The target is a bacterial bacteriocin immunity protein, and the binder is a nanobody. The site is a mostly helical surface, together with loop residues near both ends of the target chain.

Target sequence: MKKMTKKELIELVKKIKNCEGSEEEIDDMIDILEKNIIYPDISNLIFYDEKTPEEIIDIALAYKAIQL

Starting nanobody: QVQLQESGGGLVQAGGSLRLSCAASGRGFTLTVMGWFRQAPGTEREFVAAIIVSILMTYYADSVKGRFTISIDKAKNTVYLQMNSLKPEDTAVYYCAAIAEDEDGYLDDYWGQGTQVTVSS

Predicted starting complex, target first:
């Protein structure tokens, strides 16, 4: 599987957050994100926290760092 | 490639203070997260503190909250760890770590070589 750049991850979060697609397409995007980002229940961070897509990615990366 | 260089370690009496520095250098990188870990002999490496570079949001291990402060000088690509009220159990090798984008925008993890902190009673 090809890795995603940080910019691509931010754009993916933006599309999910803005509901850019059918319910099935959004579910697929969340699955892709979960394969690239280690964060428990990232959907909560995306939908129920008032963070920008970049902030969401940065917070998820900080969680990964802490788990090292 | 990003290179991390720690400094500021040494020997200090219990109750004392030290300030660690970690300078990031290299070509075509952007820091996302920087942090500190430590490892004492015969133990697993443990998380100490981290900072999200873009929003300056900080995280601390429970064992160091209220005593240690992480900060960053973005212009110097340097993170600091101010360690106050030091205890003998803080004795360890302290490692700087970073998550950074390379020049193609891909994320990777980077580690320093470590600096020894020894707290005597």
């Amino acid at each position: 599987m090809k890795k995603m750049t940080k910019k691509e991850l931010i754009e993916l979060v933006k599309k999910i957050k803005n509901c850019e697609g059918s319910e099935e397409e959004i579910d697929d995007m969340i699955d892709i994100l979960e394969k690239n980002i280690i964060y428990p229940d990232i959907s909560n961070l995306i939908f129920y926290d008032e963070k920008t897509p970049e902030e969401i990615i940065d917070i998820a990366l900080a969680y990964k760092a802490i788990q090292l | 490639q990003v290179q991390l260089q720690e400094s500021g370690g040494g020997l200090v009496q219990a109750g004392g203070s030290l300030r660690l520095s970690c300078a990031a250098s290299g070509r075509g990188f952007t820091l996302t997260v920087m942090g500190w870990f430590r490892q004492a002999p015969g133990t697993e490496r443990e998380f100490v503190a981290a900072i999200i570079v873009s929003i300056l949001m900080t995280y601390y291990a429970d064992s160091v909250k209220g005593r240690f402060t992480i900060s960053i000088d973005k212009a110097k690509n340097t993170v600091y760890l101010q360690m106050n009220s030091l205890k003998p159990e803080d004795t360890a090798v302290y490692y700087c770590a970073a998550i950074a984008e390379d020049e193609d925008g891909y994320l990777d993890d980077y580690w320093g070589q470590g600096t020894q902190v020894t707290v005597s009673s």

Residues are numbered sequentially along each chain, not by an antibody scheme. All structures here are models, and the effect of each substitution is computed rather than measured.

In the starting model, the binder's T32, V33, I52, S54, I55 and I99 lie along target residues E55 to A65. Binder F47 and Y59 meet target I66, while F37 and W111 meet L68. CDR3 also reaches the target's N-terminal stretch, K3 to K6. This nanobody is the initial working design, and each variant is made from and compared with the working design of the moment.

V33L/S54Q/I99Q/L107G is predicted to be severely damaging. The model cannot place this variant reliably, so its contacts are unknown. The original V33, I99 and L107 all touch target L61, and S54 hydrogen-bonds to D58. Enlarging one nonpolar side chain, making another polar and removing a third could disrupt the cluster around L61, though the effects cannot be separated.

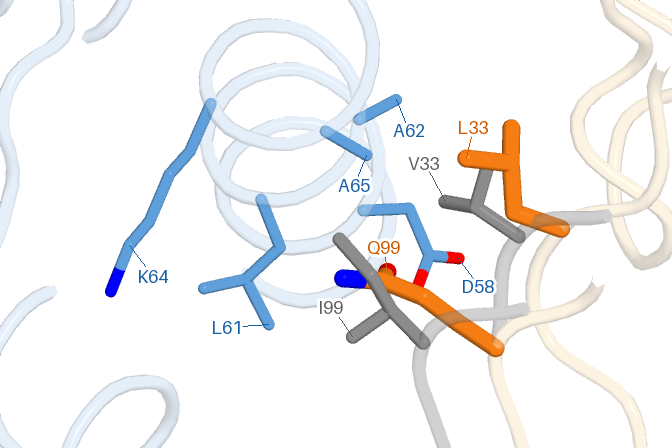
V33L and I99Q near target L61, A62 and A65, with old side chains in gray, new ones in orange and target residues in blue. Each close-up shows one of several predicted models, with close polar atoms joined by dashes; the text counts only contacts that most of the models share.

For E101Y/Y106H, in CDR3, the predicted effect is strongly negative, again without a dependable binding geometry. In the working design, E101 lies against target K6 and Y106 spans K3, M4 and T5. Losing an acid beside the lysine or shrinking the aromatic ring might each loosen this end of the interface.

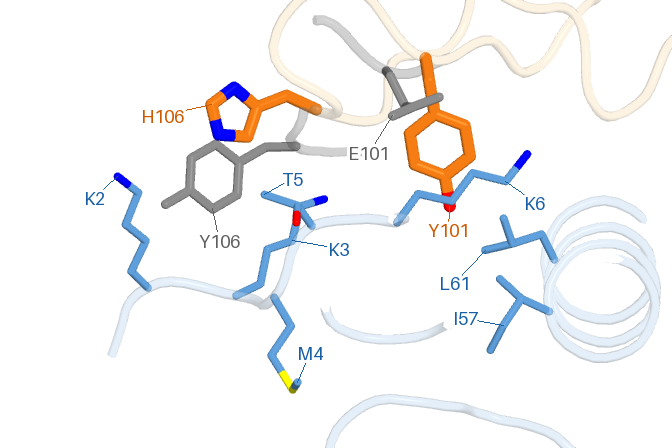
E101Y and Y106H beside target K3, M4, T5 and K6.

Predicted affinity falls sharply with G105L/Y106R, and the docking is too uncertain to interpret. G105 normally makes a backbone-to-backbone hydrogen bond with target K6, in a loop that may need glycine's flexibility. Arginine at 106 would also bring positive charge to a lysine-rich stretch.

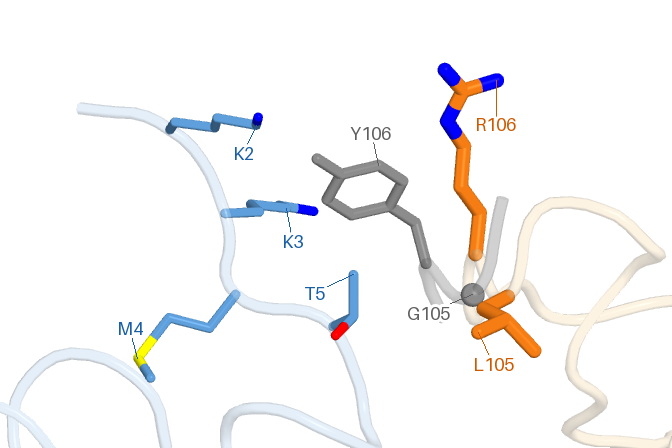
G105L and Y106R with target K2, K3, M4 and T5.

V33T, in CDR1, gives a predicted loss. Valine touches target L61 and A62, but threonine keeps only A62. Its neighbor T32 loses both L61 and the hydrogen bond to K6, and Y59 leaves A62, while I55 picks up target I59. Threonine is about the size of valine, so the likely problem is a hydroxyl in a nonpolar patch.

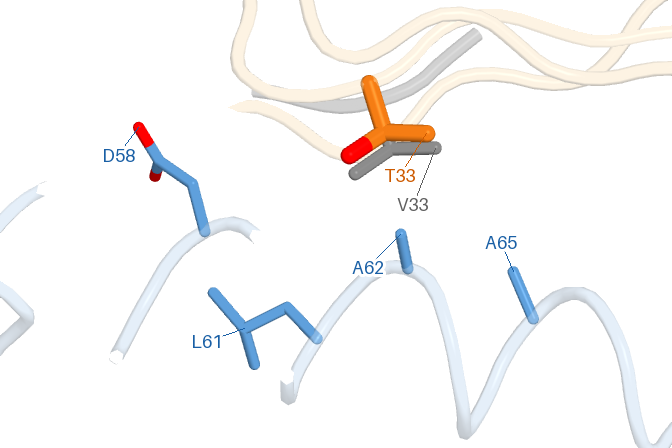
V33T among target D58, L61, A62 and A65.

T32D is predicted to be tolerated, with essentially no change, and is not retained. The aspartate turns the hydrogen bond to target K6 into a salt bridge and still touches L61, but it sits near the negatively charged D58. Attraction and repulsion may cancel. Elsewhere, binder I99 gains K64, D109 gains L68, and I55 loses E55.

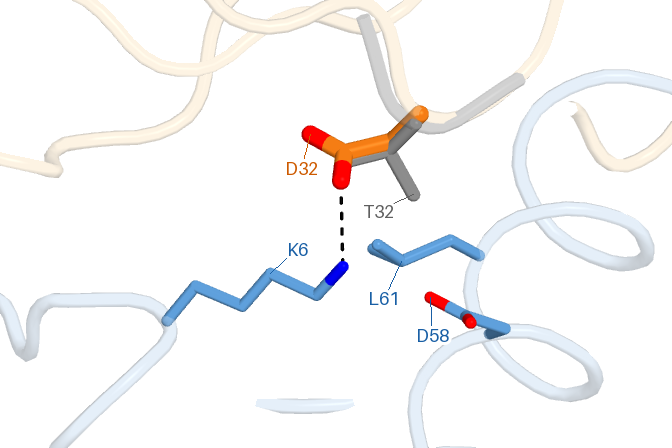
T32D with target K6, D58 and L61.

I55H/I99W/G105H/L107W is expected to reduce affinity greatly. No trustworthy complex emerges. The original residues contact target E55 (from I55), L61 and A65 (I99), the K6 backbone (G105), and K6 and L61 (L107). Crowding by the new rings, especially two tryptophans around L61, is a plausible cause.

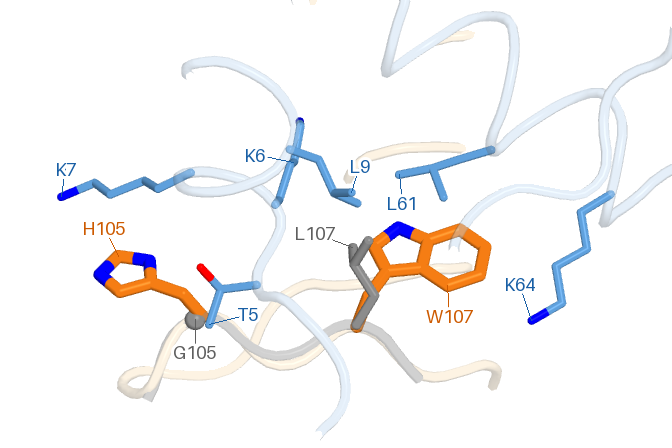
L107W and G105H near target T5, K6, L9 and L61.

With T32D/S54R, predicted affinity rises, and this becomes the working design. D32 forms its salt bridge with target K6, while R54 in CDR2 replaces serine's hydrogen bond to D58 with a second salt bridge. Binder V33, I99 and D109 gain A65, K64 and L68 respectively, while I52 loses I59 and I55 loses E55. Since T32D alone is neutral, the arginine appears to make the difference in this background, perhaps also by offsetting the charge of D58 near D32.

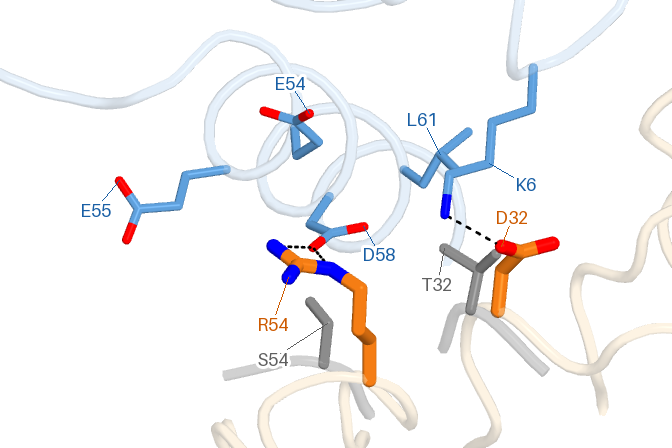
T32D and S54R with target K6, E54, D58 and L61.

The predicted effect of R54H is negative. The salt bridge to target D58 disappears, and histidine only grazes E54 and D58. Being shorter and mostly uncharged, it probably cannot serve this acidic patch as arginine does.

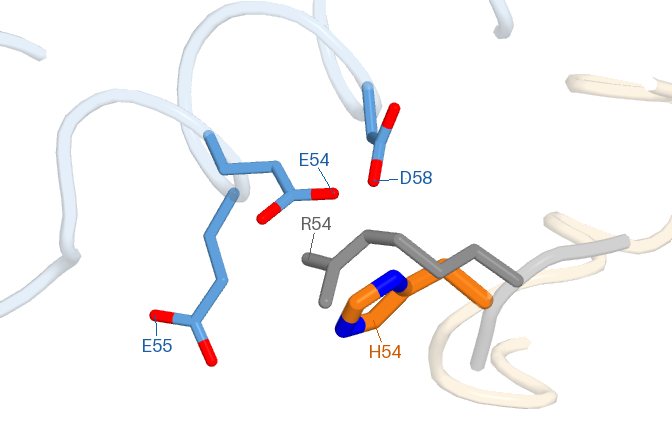
R54H facing target E54, E55 and D58.

Y59F/L107V is expected to reduce affinity. F59 keeps the tyrosine's contacts with target A62 and I66, and binder I52 regains I59. V107, however, only brushes K3, K6 and L61, where leucine sat firmly against the latter two. The shorter side chain is the likelier cause, although a cost from losing the tyrosine hydroxyl is not excluded.

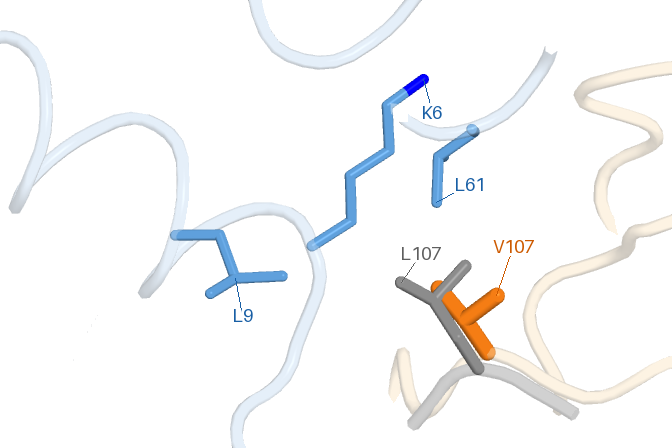
L107V near target K6, L9 and L61.

D109V, in CDR3, is predicted to be advantageous and joins the working design. Both aspartate and valine rest against target L68, so the contacts alone do not explain the gain. Aspartate paired with K64 in the starting model, but its partner at this stage is the leucine, and a nonpolar side chain plausibly suits that neighbor better.

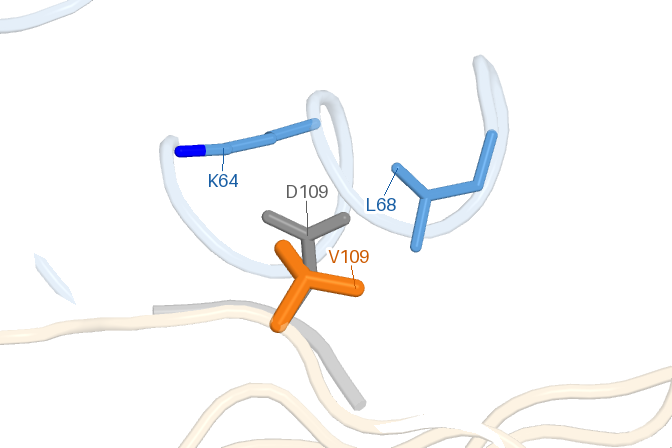
D109V beside target K64 and L68.

I52D/E101D produces a large predicted loss. D101 still touches target K6, as glutamate did. In CDR2, D52 gives up isoleucine's packing against D58 and A62 and puts a negative charge close to D58. Lost packing combined with repulsion makes position 52 the main suspect.

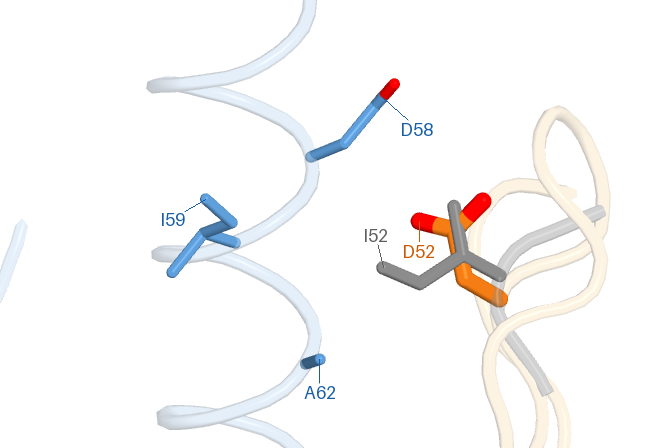
I52D with target D58, I59 and A62.

Predicted affinity falls with D32E/L107I. Both positions keep their contacts with target K6 and L61, and E32 preserves the K6 salt bridge. The longer acid comes close to D58, which may be unfavorable, but the contacts change too little to assign the loss.

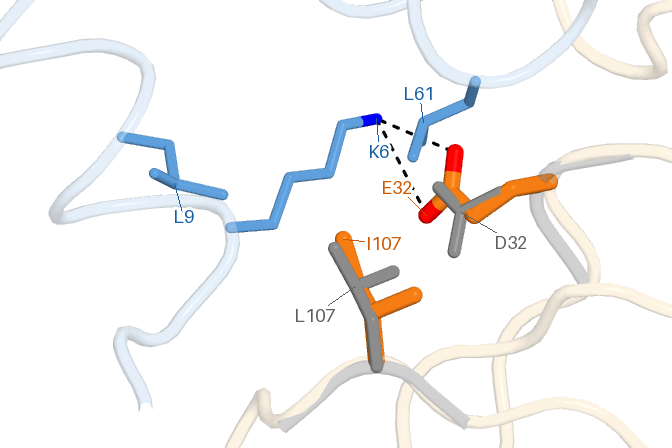
D32E and L107I around target K6, L9 and L61.

I55M/M57L/E101T/L107I is expected to enhance affinity, and all four substitutions enter the working design. Where I55 only skimmed target D58, the longer, flexible M55 lies against K51, E55 and I59. I107 keeps K6 and L61 and adds a hydrogen bond from its backbone to K3. T101 has less contact with K6 than glutamate had, and position 57 has no steady partner before or after. Binder V33 loses A65, and R54 is now near the like-charged K6. The new contacts at 55 and 107 are plausible contributors, but neither is tested alone.

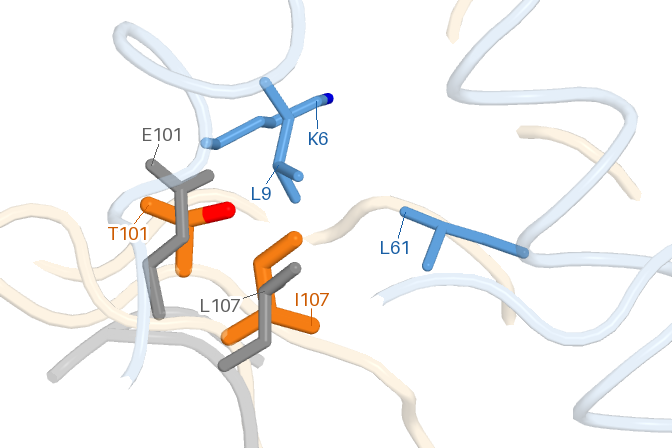
L107I and E101T near target K6, L9 and L61.

For I52Y/T101W the predicted effect is very negative, and the model finds no convincing arrangement of the two proteins. I52 fits against target D58, I59 and A62, where a tyrosine may be too large. Tryptophan also adds considerable bulk at a position that only just reached K6.

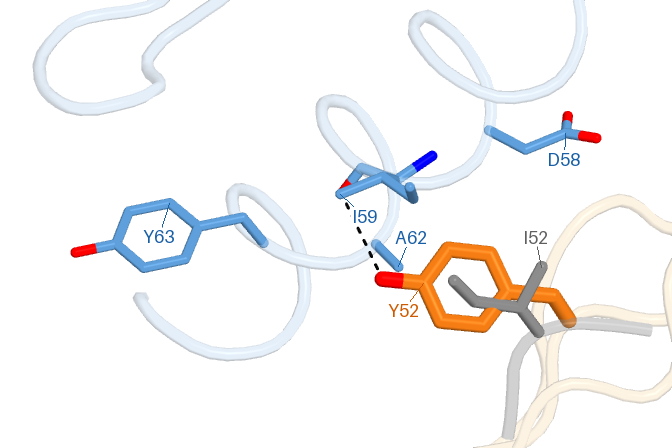
I52Y against target D58, I59, A62 and Y63.

V33T, now in the updated background, is predicted to be highly damaging. Threonine trades valine's packing with target L61 and A62 for faint contact with D58 and A62. Binder D32 loses L61, F37 loses L68, and Y59 loses A62. As before, a small polar change spreads to other positions, suggesting that V33 helps seat the whole binding face.

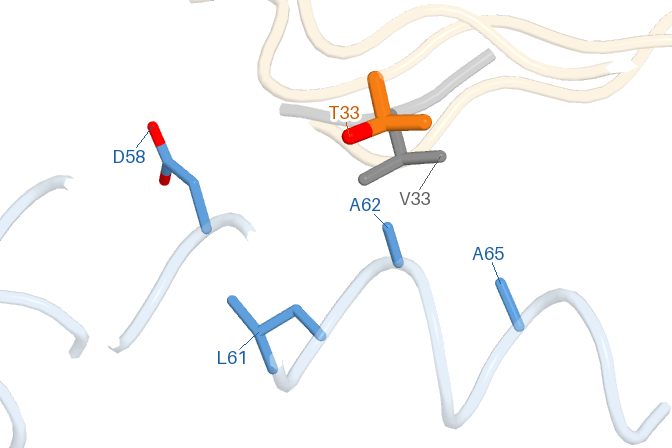
V33T with target D58, L61, A62 and A65.

D32H/Y59F/Y106L/I107R brings a steep fall in predicted affinity, with no reliable model of the complex. It removes the acid paired with target K6, the hydroxyl of the tyrosine beside A62 and I66, and the ring covering K3 to T5. It also puts arginine at a position next to K6 and L61. Several of these changes could be harmful.

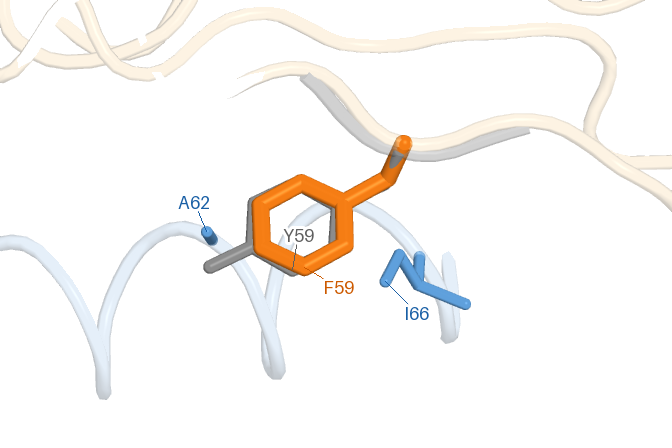
Y59F beside target A62 and I66, with the variant laid onto the earlier design's pose.

I99N/T101D/G105N/V109Y is expected to reduce affinity substantially. N99 keeps target L61 and hydrogen-bonds to K6 but loses K64 and A65. D101 has no stable partner, while N105 retains the backbone bond to K6 and adds packing there. Y109 keeps L68, reaches A65 and hydrogen-bonds to the L61 backbone. Binder D108 gains a salt bridge with K3, and D32 loses L61. The new polar contacts may not repay the loss of isoleucine's nonpolar packing, but no single cause stands out.

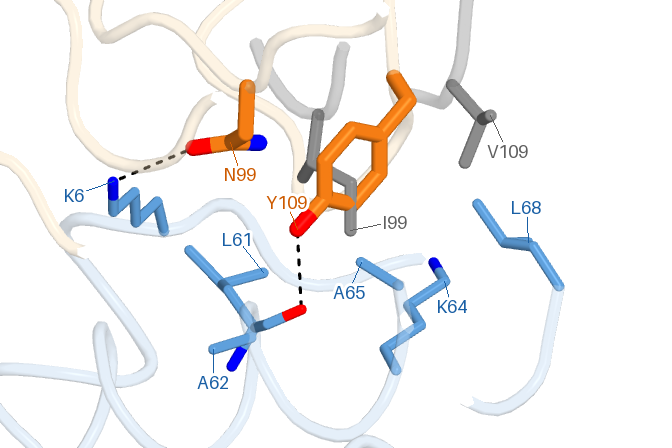
I99N and V109Y among target K6, L61, K64, A65 and L68.

Y59N/G105R shows a large predicted loss. N59 no longer reaches target A62 and hardly meets I66, leaving a nonpolar surface poorly covered. R105 keeps the backbone bond to K6, and binder T101 moves into contact with that lysine. The missing ring is a likely cause, though arginine near the basic N-terminus may contribute.

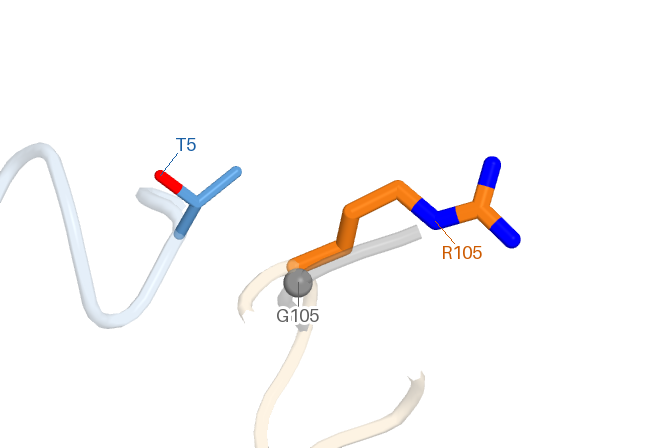
G105R next to target T5.

D32E/Y59N/Y106E/I107L is predicted to be strongly damaging. E32 and L107 reproduce the earlier contacts, including the backbone bond to target K3, which therefore does not require isoleucine. N59 again only grazes I66, and E106 makes glancing contact with K2, K3 and T5 in place of tyrosine's broad coverage. Binder M55 loses K51 and I59, while V33 gains A65 and D108 pairs with K3. Removing both aromatic rings is the most plausible explanation.

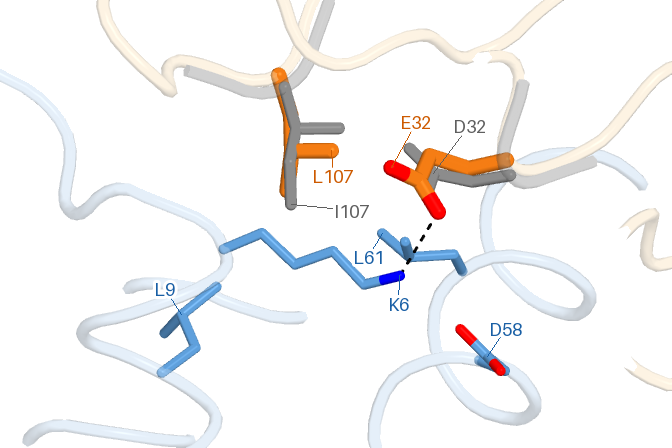
D32E and I107L with target K6, L9, D58 and L61.

The best design overall carries T32D/S54R/I55M/M57L/E101T/L107I/D109V. Its predicted affinity is far above that of the starting nanobody, and its interface is modelled with confidence.

Final sequence: QVQLQESGGGLVQAGGSLRLSCAASGRGFTLDVMGWFRQAPGTEREFVAAIIVRMLLTYYADSVKGRFTISIDKAKNTVYLQMNSLKPEDTAVYYCAAIATDEDGYIDVYWGQGTQVTVSS

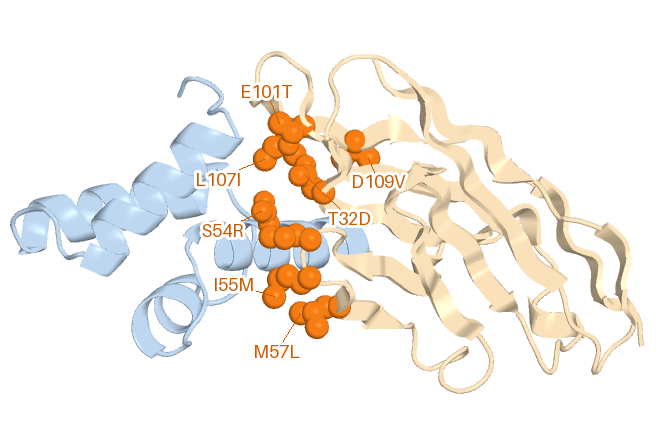
The final complex, with the target in pale blue, the binder in pale orange and side chains that differ from the start as orange spheres.

The predictions favor a binder that covers the target's nonpolar strip of L61, A62, A65, I66 and L68 with closely fitting side chains. That means valine at binder position 33, isoleucine at 52 and 99, isoleucine or leucine at 107, and valine rather than aspartate at 109. Tyrosine at 59 and the framework aromatics F37, F47 and W111, which were never varied, complete the cover.

Beside this strip, the models favor complementary charges, with R54 facing target D58 and D32 facing K6, although the aspartate brings no gain alone. At the target's N-terminus, the favored arrangement keeps Y106 across K3 to T5 and glycine at 105. M55 extends the interface toward K51 and I59, but its benefit is seen only as part of a group.

The clearest things to avoid are threonine at 33 and histidine in place of R54, each predicted to weaken binding on its own. Combined substitutions also argue against an acid at 52, bulky rings at 52, 99 or 107, a polar residue at 99, a shorter side chain at 107, and replacing G105 or the tyrosines at 59 and 106.